Substitutions in a minibinder against Rhs2d

A phenylalanine on a strand of Rhs2d, a Pseudomonas protein, is the landmark of this site. A tyrosine lies beside it, and the nearby helices mix aliphatic side chains with acidic ones. The binder is a helical miniprotein of 90 residues. All structures and binding outcomes here are computed, not measured.

The target sequence, possibly a single domain: MSKYYTSQFVWKNIDEKRAVRYLCFFDLSSKKYAVQNAEFFYLPINSQRLLEADVNGIELFIDTSPLERCDWFDDLLEAVEDHDLIF

The starting binder: SIYDVNLDSRPQREKALALAKRVVKKFLKEGKITQEELDFLKRLKEGFKKLLKKYPESTGEFDVAERAVKFLSKVLEKIKEADKKGGVIN

This is the structural model for those sequences.
Amino acid sequence: MSKYYTSQFVWKNIDEKRAVRYLCFFDLSSKKYAVQNAEFFYLPINSQRLLEADVNGIELFIDTSPLERCDWFDDLLEAVEDHDLIF
Amino acid sequence: SIYDVNLDSRPQREKALALAKRVVKKFLKEGKITQEELDFLKRLKEGFKKLLKKYPESTGEFDVAERAVKFLSKVLEKIKEADKKGGVIN
């Protein structure tokens, strides 16, 4: 049973004023990557939007284990591209 | 049924989208979709359309809903066109 993950953000520009941030996990046991959720940011930056995005990521993690919620991949780029099928 | 989903919370909306992704991947791989799966995608699209009216444009909920509607609309059109060519609904 997986216990520990490291996390990182992966960023993608959408255009001059917009970006998407993916919250990604690396499972320290299985050595696989997953994307839990994506958040969108628009210029000008709104601090409340940033807070909401972080709260959402934490809520999702606590609500359901990333092991159960996410699809897991050997490669980080593969995980991000799989998530992009919806977005 | 697993397709009887709600969109009341962020975790539920993410669960619904994950399920939709799996349905779409199956369709793209196998060229077949059940009526239950098709109805699920249609209901999910309508559900997210309602969220566009509920949430302000500057919120994450709106962003997710807008992209979900766009994704589901494109997929439903692909299914409709494929069904015309060879009957993909079973």

That phenylalanine is target F40, and binder helix 3 lies across it and Y42. Binder helix 1 runs from target L60 toward D71, D82 and I86. Each variant is made from the running best, initially the starting binder, and its substitutions are kept only if predicted binding improves.

1. D63→I and R67→D both alter helix 3. Binder D63 rests on target F40 and Y42 and hydrogen-bonds to the tyrosine, while R67 lies against target F40 and F87, near the like-charged R18. In terms of binding, the pair is predicted to make the binder far inferior to the running best. No reliable placement on the target emerges. Isoleucine cannot keep the hydrogen bond, and aspartate is probably too short to cover the rings.

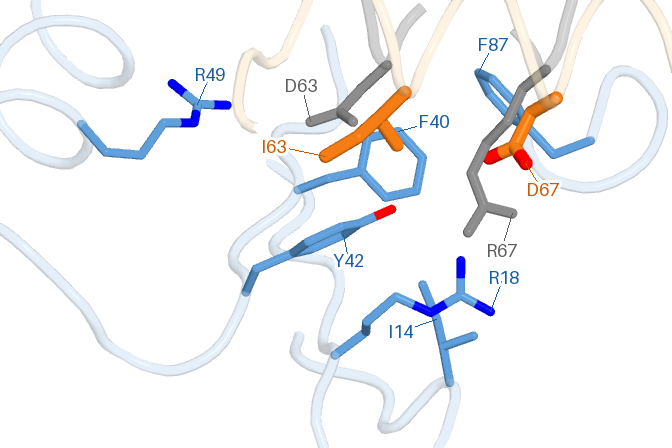
R67→D and D63→I, with old side chains gray, new ones orange, and target residues including R18, F40, Y42 and F87 blue. Only one of the repeated predictions is pictured each time, with dashes for its possible hydrogen bonds; a bond that most other predictions lack is treated as absent in the text.

2. G60→E adds a side chain where helix 3 only grazes target R49, and D63→E lengthens the acid on target F40 and Y42. Relative to the running best, modelled binding deteriorates. The new contacts are uncertain, but a carboxylate at binder position 60 may be repelled by target E39.

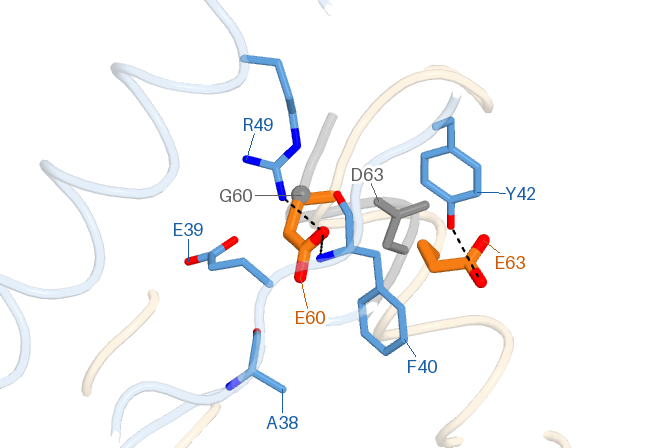
D63→E and G60→E near target E39, F40, Y42 and R49.

3. R10→F, K21→N and R67→M remove positive charges. In helix 1, R10 pairs with target E39 and leans on N56 and L60, while K21 bridges target D71 and D82 and touches I86. Binder R67 covers target F40 and F87. This binder is expected to stick less well than the running best. Its position is unresolved, though weaker attraction to an acidic surface is a plausible cause.

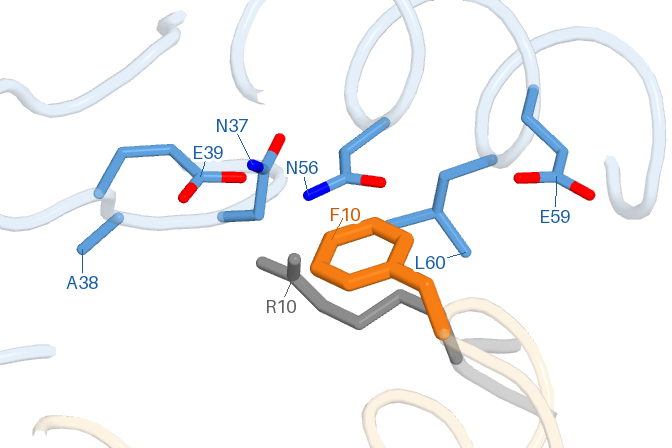
R10→F near target E39, N56 and L60.

4. P11→S replaces a helix 1 proline nestled against target E59, L60 and D63, and F62→Y alters a helix 3 residue with no lasting target contact. The substitutions leave the binder inferior to the running best in predicted binding. The geometry is too uncertain to read. Serine may cover target L60 less well than the proline ring, or tyrosine may disturb the binder itself.

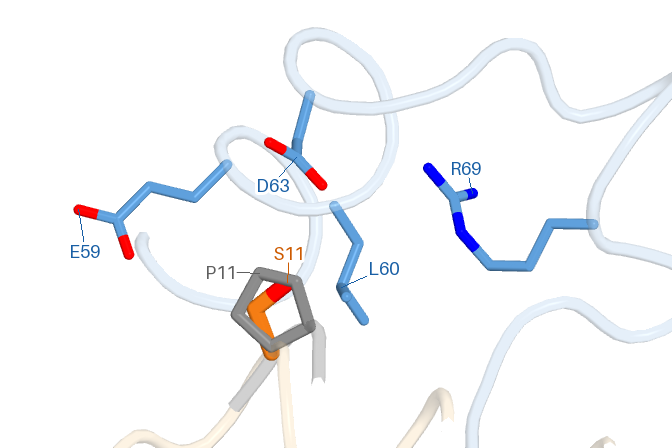
P11→S near target E59, L60, D63 and R69.

5. K15→M and K21→Y exchange helix 1 lysines, the first just brushing target R69, the second salt-bridged to target D71 and D82. Computed binding deteriorates sharply relative to the running best, and no dependable complex results. Tyrosine cannot balance those carboxylates, which makes position 21 the likelier source of the loss.

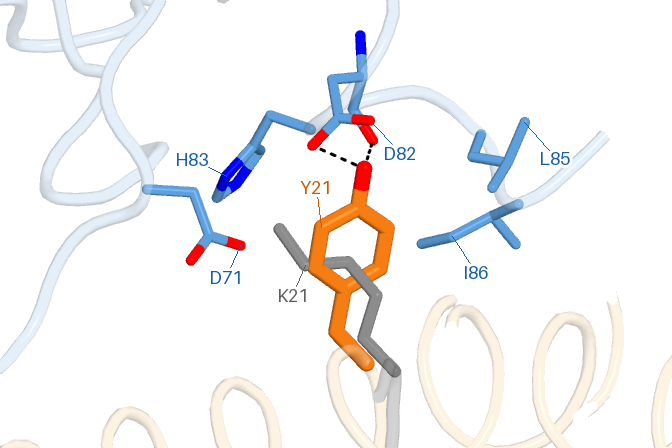
K21→Y near target D71, D82 and I86.

6. L17→Y and K21→Y put rings on successive turns of helix 1, where both original residues touch target I86 and the lysine also reaches D71 and D82. This binder is predicted to stick far worse than the running best, and its placement is unclear. The missing charge is again a suspect, perhaps compounded by crowding around target I86.

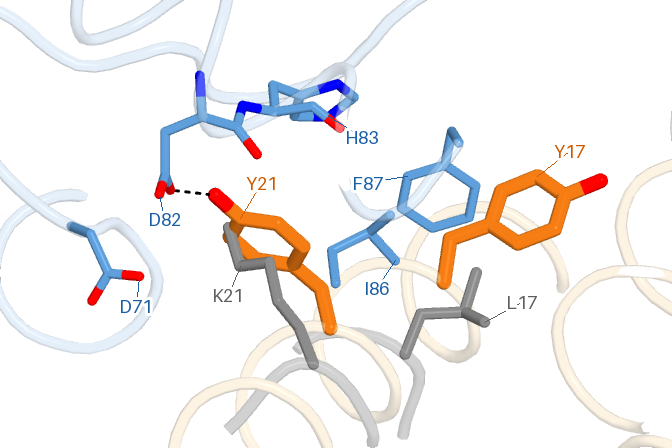
K21→Y and L17→Y near target D71, D82, I86 and F87.

7. K21→G, K25→F and R67→M come together. Binder K21 and K25 share target D82 as a salt-bridge partner and touch I86 and L85 respectively, while binder R67 lies on target F40 and F87. In modelled binding, the result is far inferior to the running best. No trustworthy contacts can be assigned. Target D82 presumably goes unpaired, and glycine may also loosen helix 1.

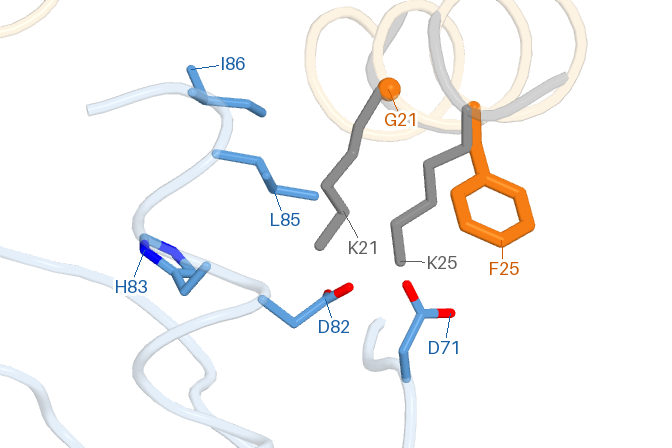
K21→G and K25→F, overlaid on the earlier design's pose, near target D71, D82, L85 and I86.

8. R10→M replaces the arginine paired with target E39, and R67→Y the one lying over target F40 and F87. Against the running best, predicted binding deteriorates, with no settled orientation. A tyrosine might seem suited to the phenylalanines, but it could fit less readily than flexible arginine. Its effect cannot be separated from that of methionine.

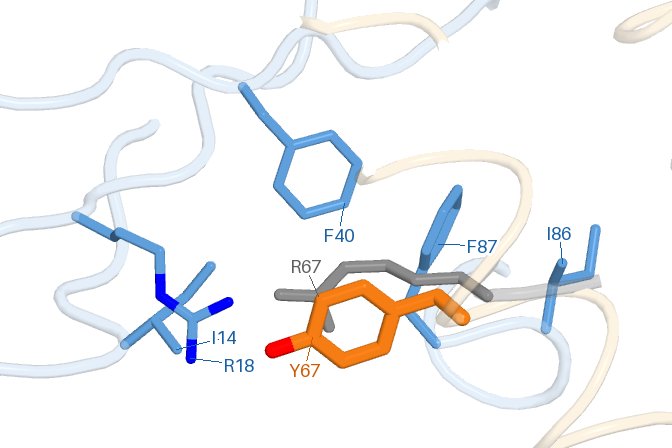
R67→Y near target R18, F40 and F87.

9. R10→M now joins E14→N and S58→T. Binder R10 pairs with target E39, both it and its helix 1 neighbour E14 touch target L60, and binder loop residue S58 skims target R49. The variant is expected to hold the target less well than the running best. Its interface is poorly defined, so a disturbed fit around target L60 is only a guess.

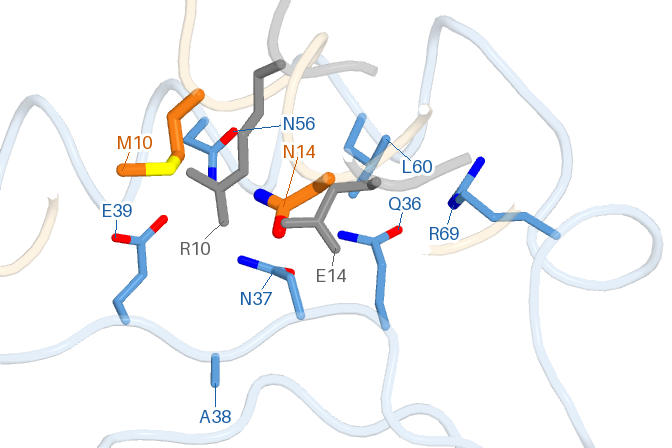
R10→M and E14→N near target E39, N56, L60 and R69.

10. K15→Q, K21→N and D63→W alter, respectively, a glancing contact with target R69, the salt bridges to target D71 and D82, and the hydrogen bond to target Y42. They are predicted to make the binder inferior to the running best. Where the new side chains land is unknown, but asparagine lacks the lysine's charge and tryptophan cannot accept a hydrogen bond as aspartate does, and either may contribute.

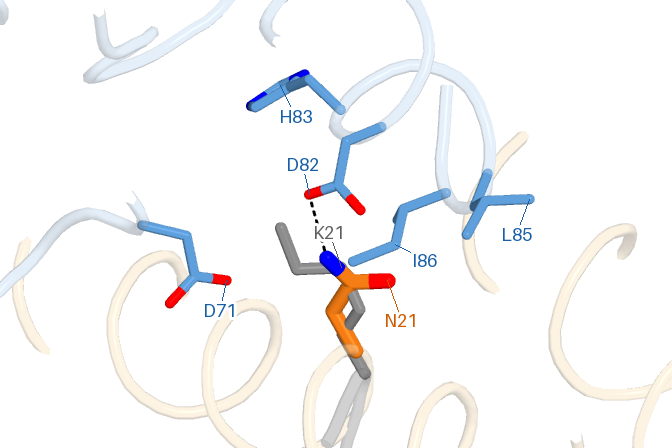
K21→N near target D71, D82 and I86.

11. S1→N and I33→V change loop residues that make no persistent contact, and G60→E changes the glycine just within reach of target R49. Computed binding falls below that of the running best, and the complex is ill defined. Since the other positions lie off the interface, suspicion returns to an acid near target E39 and E52, although this variant does not isolate it.

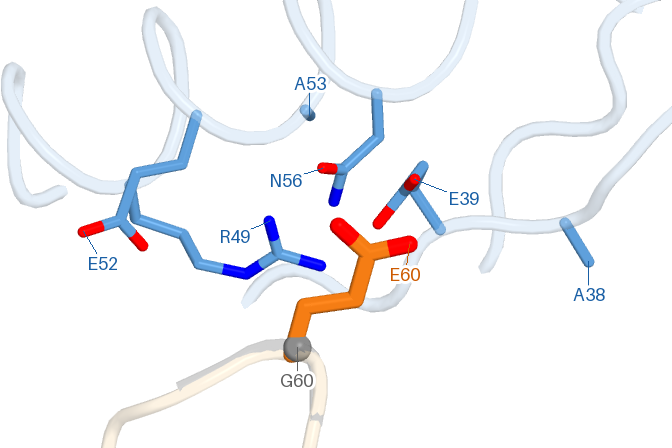
G60→E, overlaid on the earlier design's pose, near target E39, R49 and E52.

12. P11→A, L17→F and R22→E all fall in helix 1. The proline sits against target E59, L60 and D63, the leucine meets target I86, and the arginine pairs with target D71. This binder is modelled as sticking far worse than the running best. It finds no convincing placement. Reversing the charge beside target D71 is the most obvious liability, though the other substitutions may add to it.

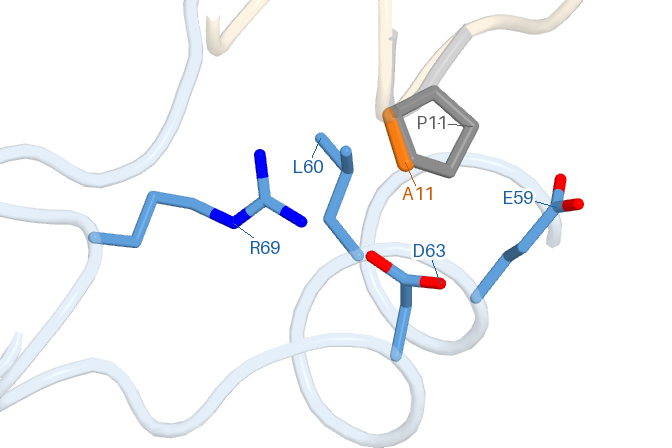
P11→A, overlaid on the earlier design's pose, near target E59, L60 and D63.

13. G60→N and D63→E revisit the glycine near target R49 and the aspartate on target F40 and Y42. In predicted binding, they make the binder far superior to the running best, and both are carried forward. Binder N60 hydrogen-bonds to target E39, R49 and the backbone of F40. Binder E63 keeps the aspartate's contacts and adds a salt bridge to target R18. Nearby, binder S58 settles onto target Y42, and binder V64 onto target F40. Variant 2 differs only in having glutamate at position 60, so asparagine accounts for the gap between them, probably because a neutral amide can both donate and accept hydrogen bonds between opposite charges. What E63 adds on its own is untested.

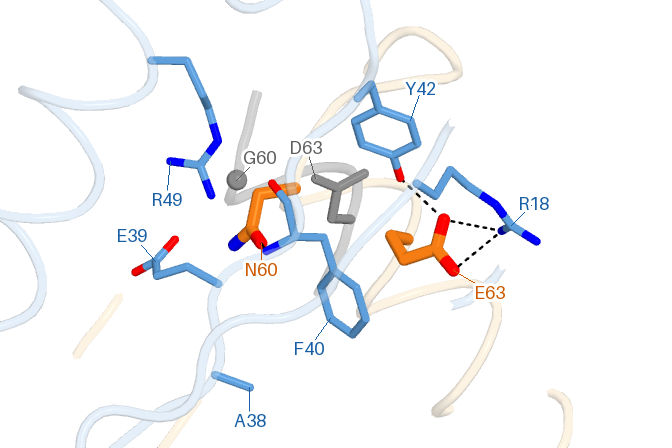
D63→E and G60→N near target R18, E39, F40, Y42 and R49.

14. R10→V, K15→W and S58→E come next. Binder R10 engages target E39, N56, L60 and the A38 backbone, K15 hardly reaches target R69, and S58 rests on target Y42. Relative to the running best, modelled binding improves, and all three are kept. Valine gives up the polar contacts but stays on target N56 and L60. Tryptophan spreads over target T64, E68 and R69, and glutamate pairs with target K17 while remaining on Y42. Binder P11 and R22 also gain hydrogen bonds around target R69. The added surface and new ion pair plausibly outweigh whatever the arginine supplied.

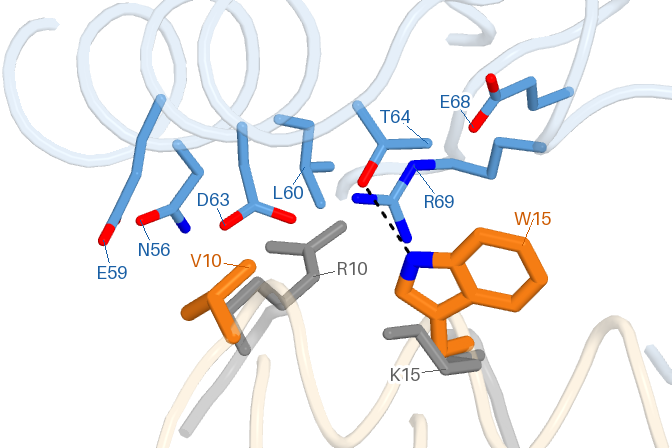
R10→V and K15→W near target N56, L60, T64, E68 and R69.

15. K21→E reverses the charge between target D71 and D82, and E58→H replaces the partner of target K17. The binder bearing them is predicted to stick far worse than the running best. Binder E21 still touches target I86 but now faces like charges, and H58 stays on target Y42 without the salt bridge. With those nonpolar contacts retained, the loss looks mainly electrostatic.

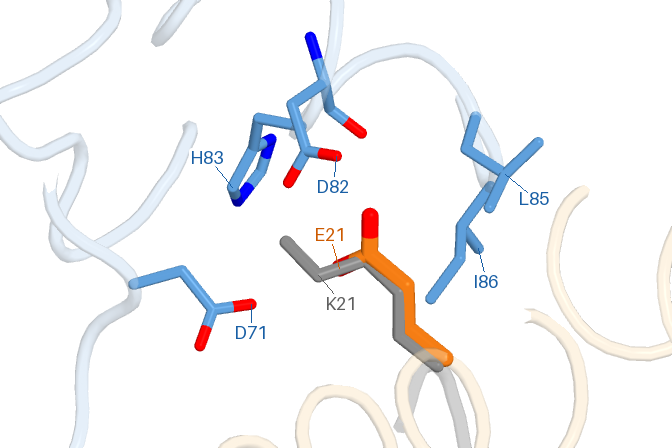
K21→E near target D71, D82 and I86.

16. V10→Y and V64→K enlarge the helix 1 valine on target N56 and L60 and the helix 3 valine on target F40. The pair is expected to make the binder superior to the running best, and both are retained. Binder Y10 keeps the valine's contacts and hydrogen-bonds to target N37 and E39. Binder K64 stretches along target F40 and F87 and hydrogen-bonds to the A38 backbone, while binder L17 also gains target F87. Each new residue offers a nonpolar body with a polar tip, which seems to suit this mixed surface, though neither can be credited alone.

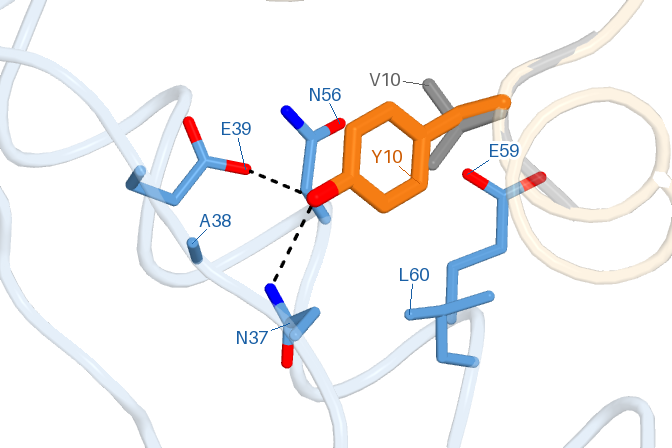
V10→Y near target N37, E39, N56 and L60.

17. L17→F, N60→H and R67→F introduce rings. Binder L17 touches target I86 and F87, N60 links target E39, R49 and the F40 backbone, and R67 covers target F40 and F87, now hydrogen-bonding to the latter's backbone. Computed binding deteriorates steeply from the running best. Binder F17 loses target F87, H60 loses target R49, and F67 keeps the ring contacts without the hydrogen bond. Binder K64 also lets go of target A38 and F40, suggesting that the rigid side chains disturb their neighbours' fit.

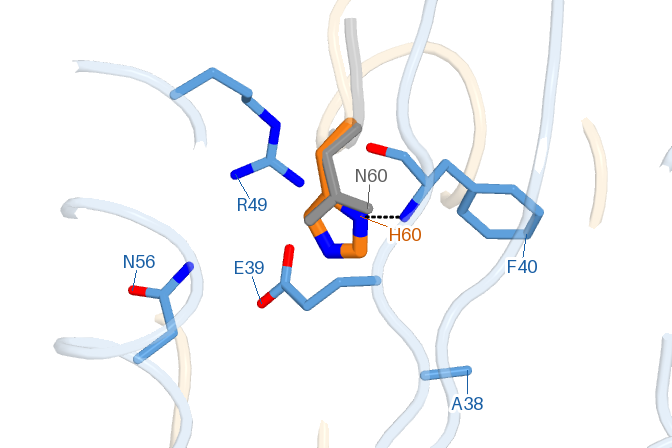
N60→H near target E39, F40 and R49.

18. P11→V, K21→L and K64→R span both contact helices. Binder P11 sits on target E59, L60 and D63, its backbone hydrogen-bonded to R69. Binder K21 bridges target D71 and D82, and K64 meets target A38, F40 and F87. This binder is predicted to hold on far more weakly than the running best. Arginine reproduces the contacts at position 64, but leucine touches target I86 without any salt bridge, V11 loses the bond to target R69, and binder W15 slips off target E68. The damage therefore probably lies in helix 1.

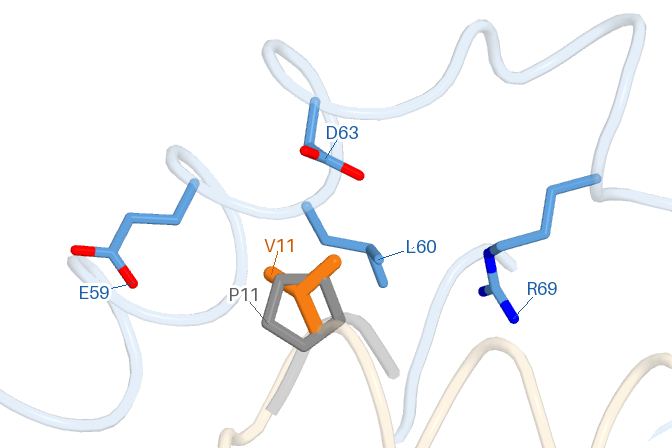
P11→V near target E59, L60, D63 and R69.

The best design overall is variant 16, which differs from the start by R10→Y, K15→W, S58→E, G60→N, D63→E and V64→K. Its interface is modelled with confidence, and its predicted binding is far better than that of the starting binder.

Its sequence: SIYDVNLDSYPQREWALALAKRVVKKFLKEGKITQEELDFLKRLKEGFKKLLKKYPEETNEFEKAERAVKFLSKVLEKIKEADKKGGVIN

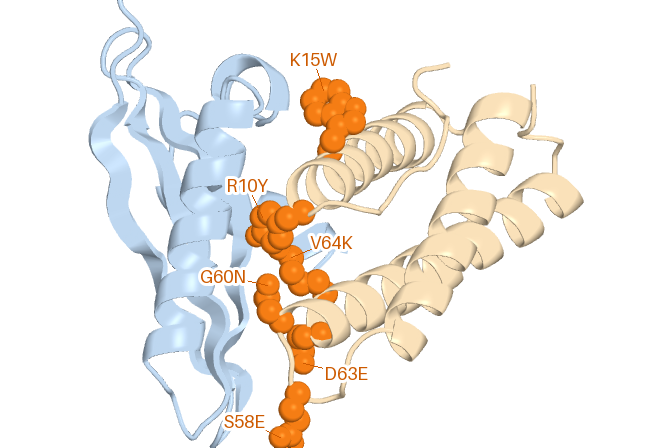
The whole final complex, with the target pale blue, the binder pale orange, and side chains that differ from the start as orange spheres.

Along binder helix 1, the predictions favor positive charges at 21, 22 and 25, facing target D71 and D82. Every variant that replaces binder K21 fares worse, although each carries other substitutions too. They also favor binder proline at 11 and leucine at 17, a tyrosine at 10 that covers target L60 while reaching N37 and E39, and a broad tryptophan at 15 against target E68 and R69.

Around target F40, the predictions favor side chains that combine close contact with a polar interaction. On the binder, that means a small neutral amide at 60, glutamates at 58 and 63 for target K17 and R18, and long, flexible lysine and arginine at 64 and 67, which cross the target's phenylalanines to reach its backbone. Judging from substitutions made in combination, they disfavor acids at binder positions 21, 22 and 60, aromatic rings at 17 and 67, and trading the charge at 21 for hydrophobic bulk.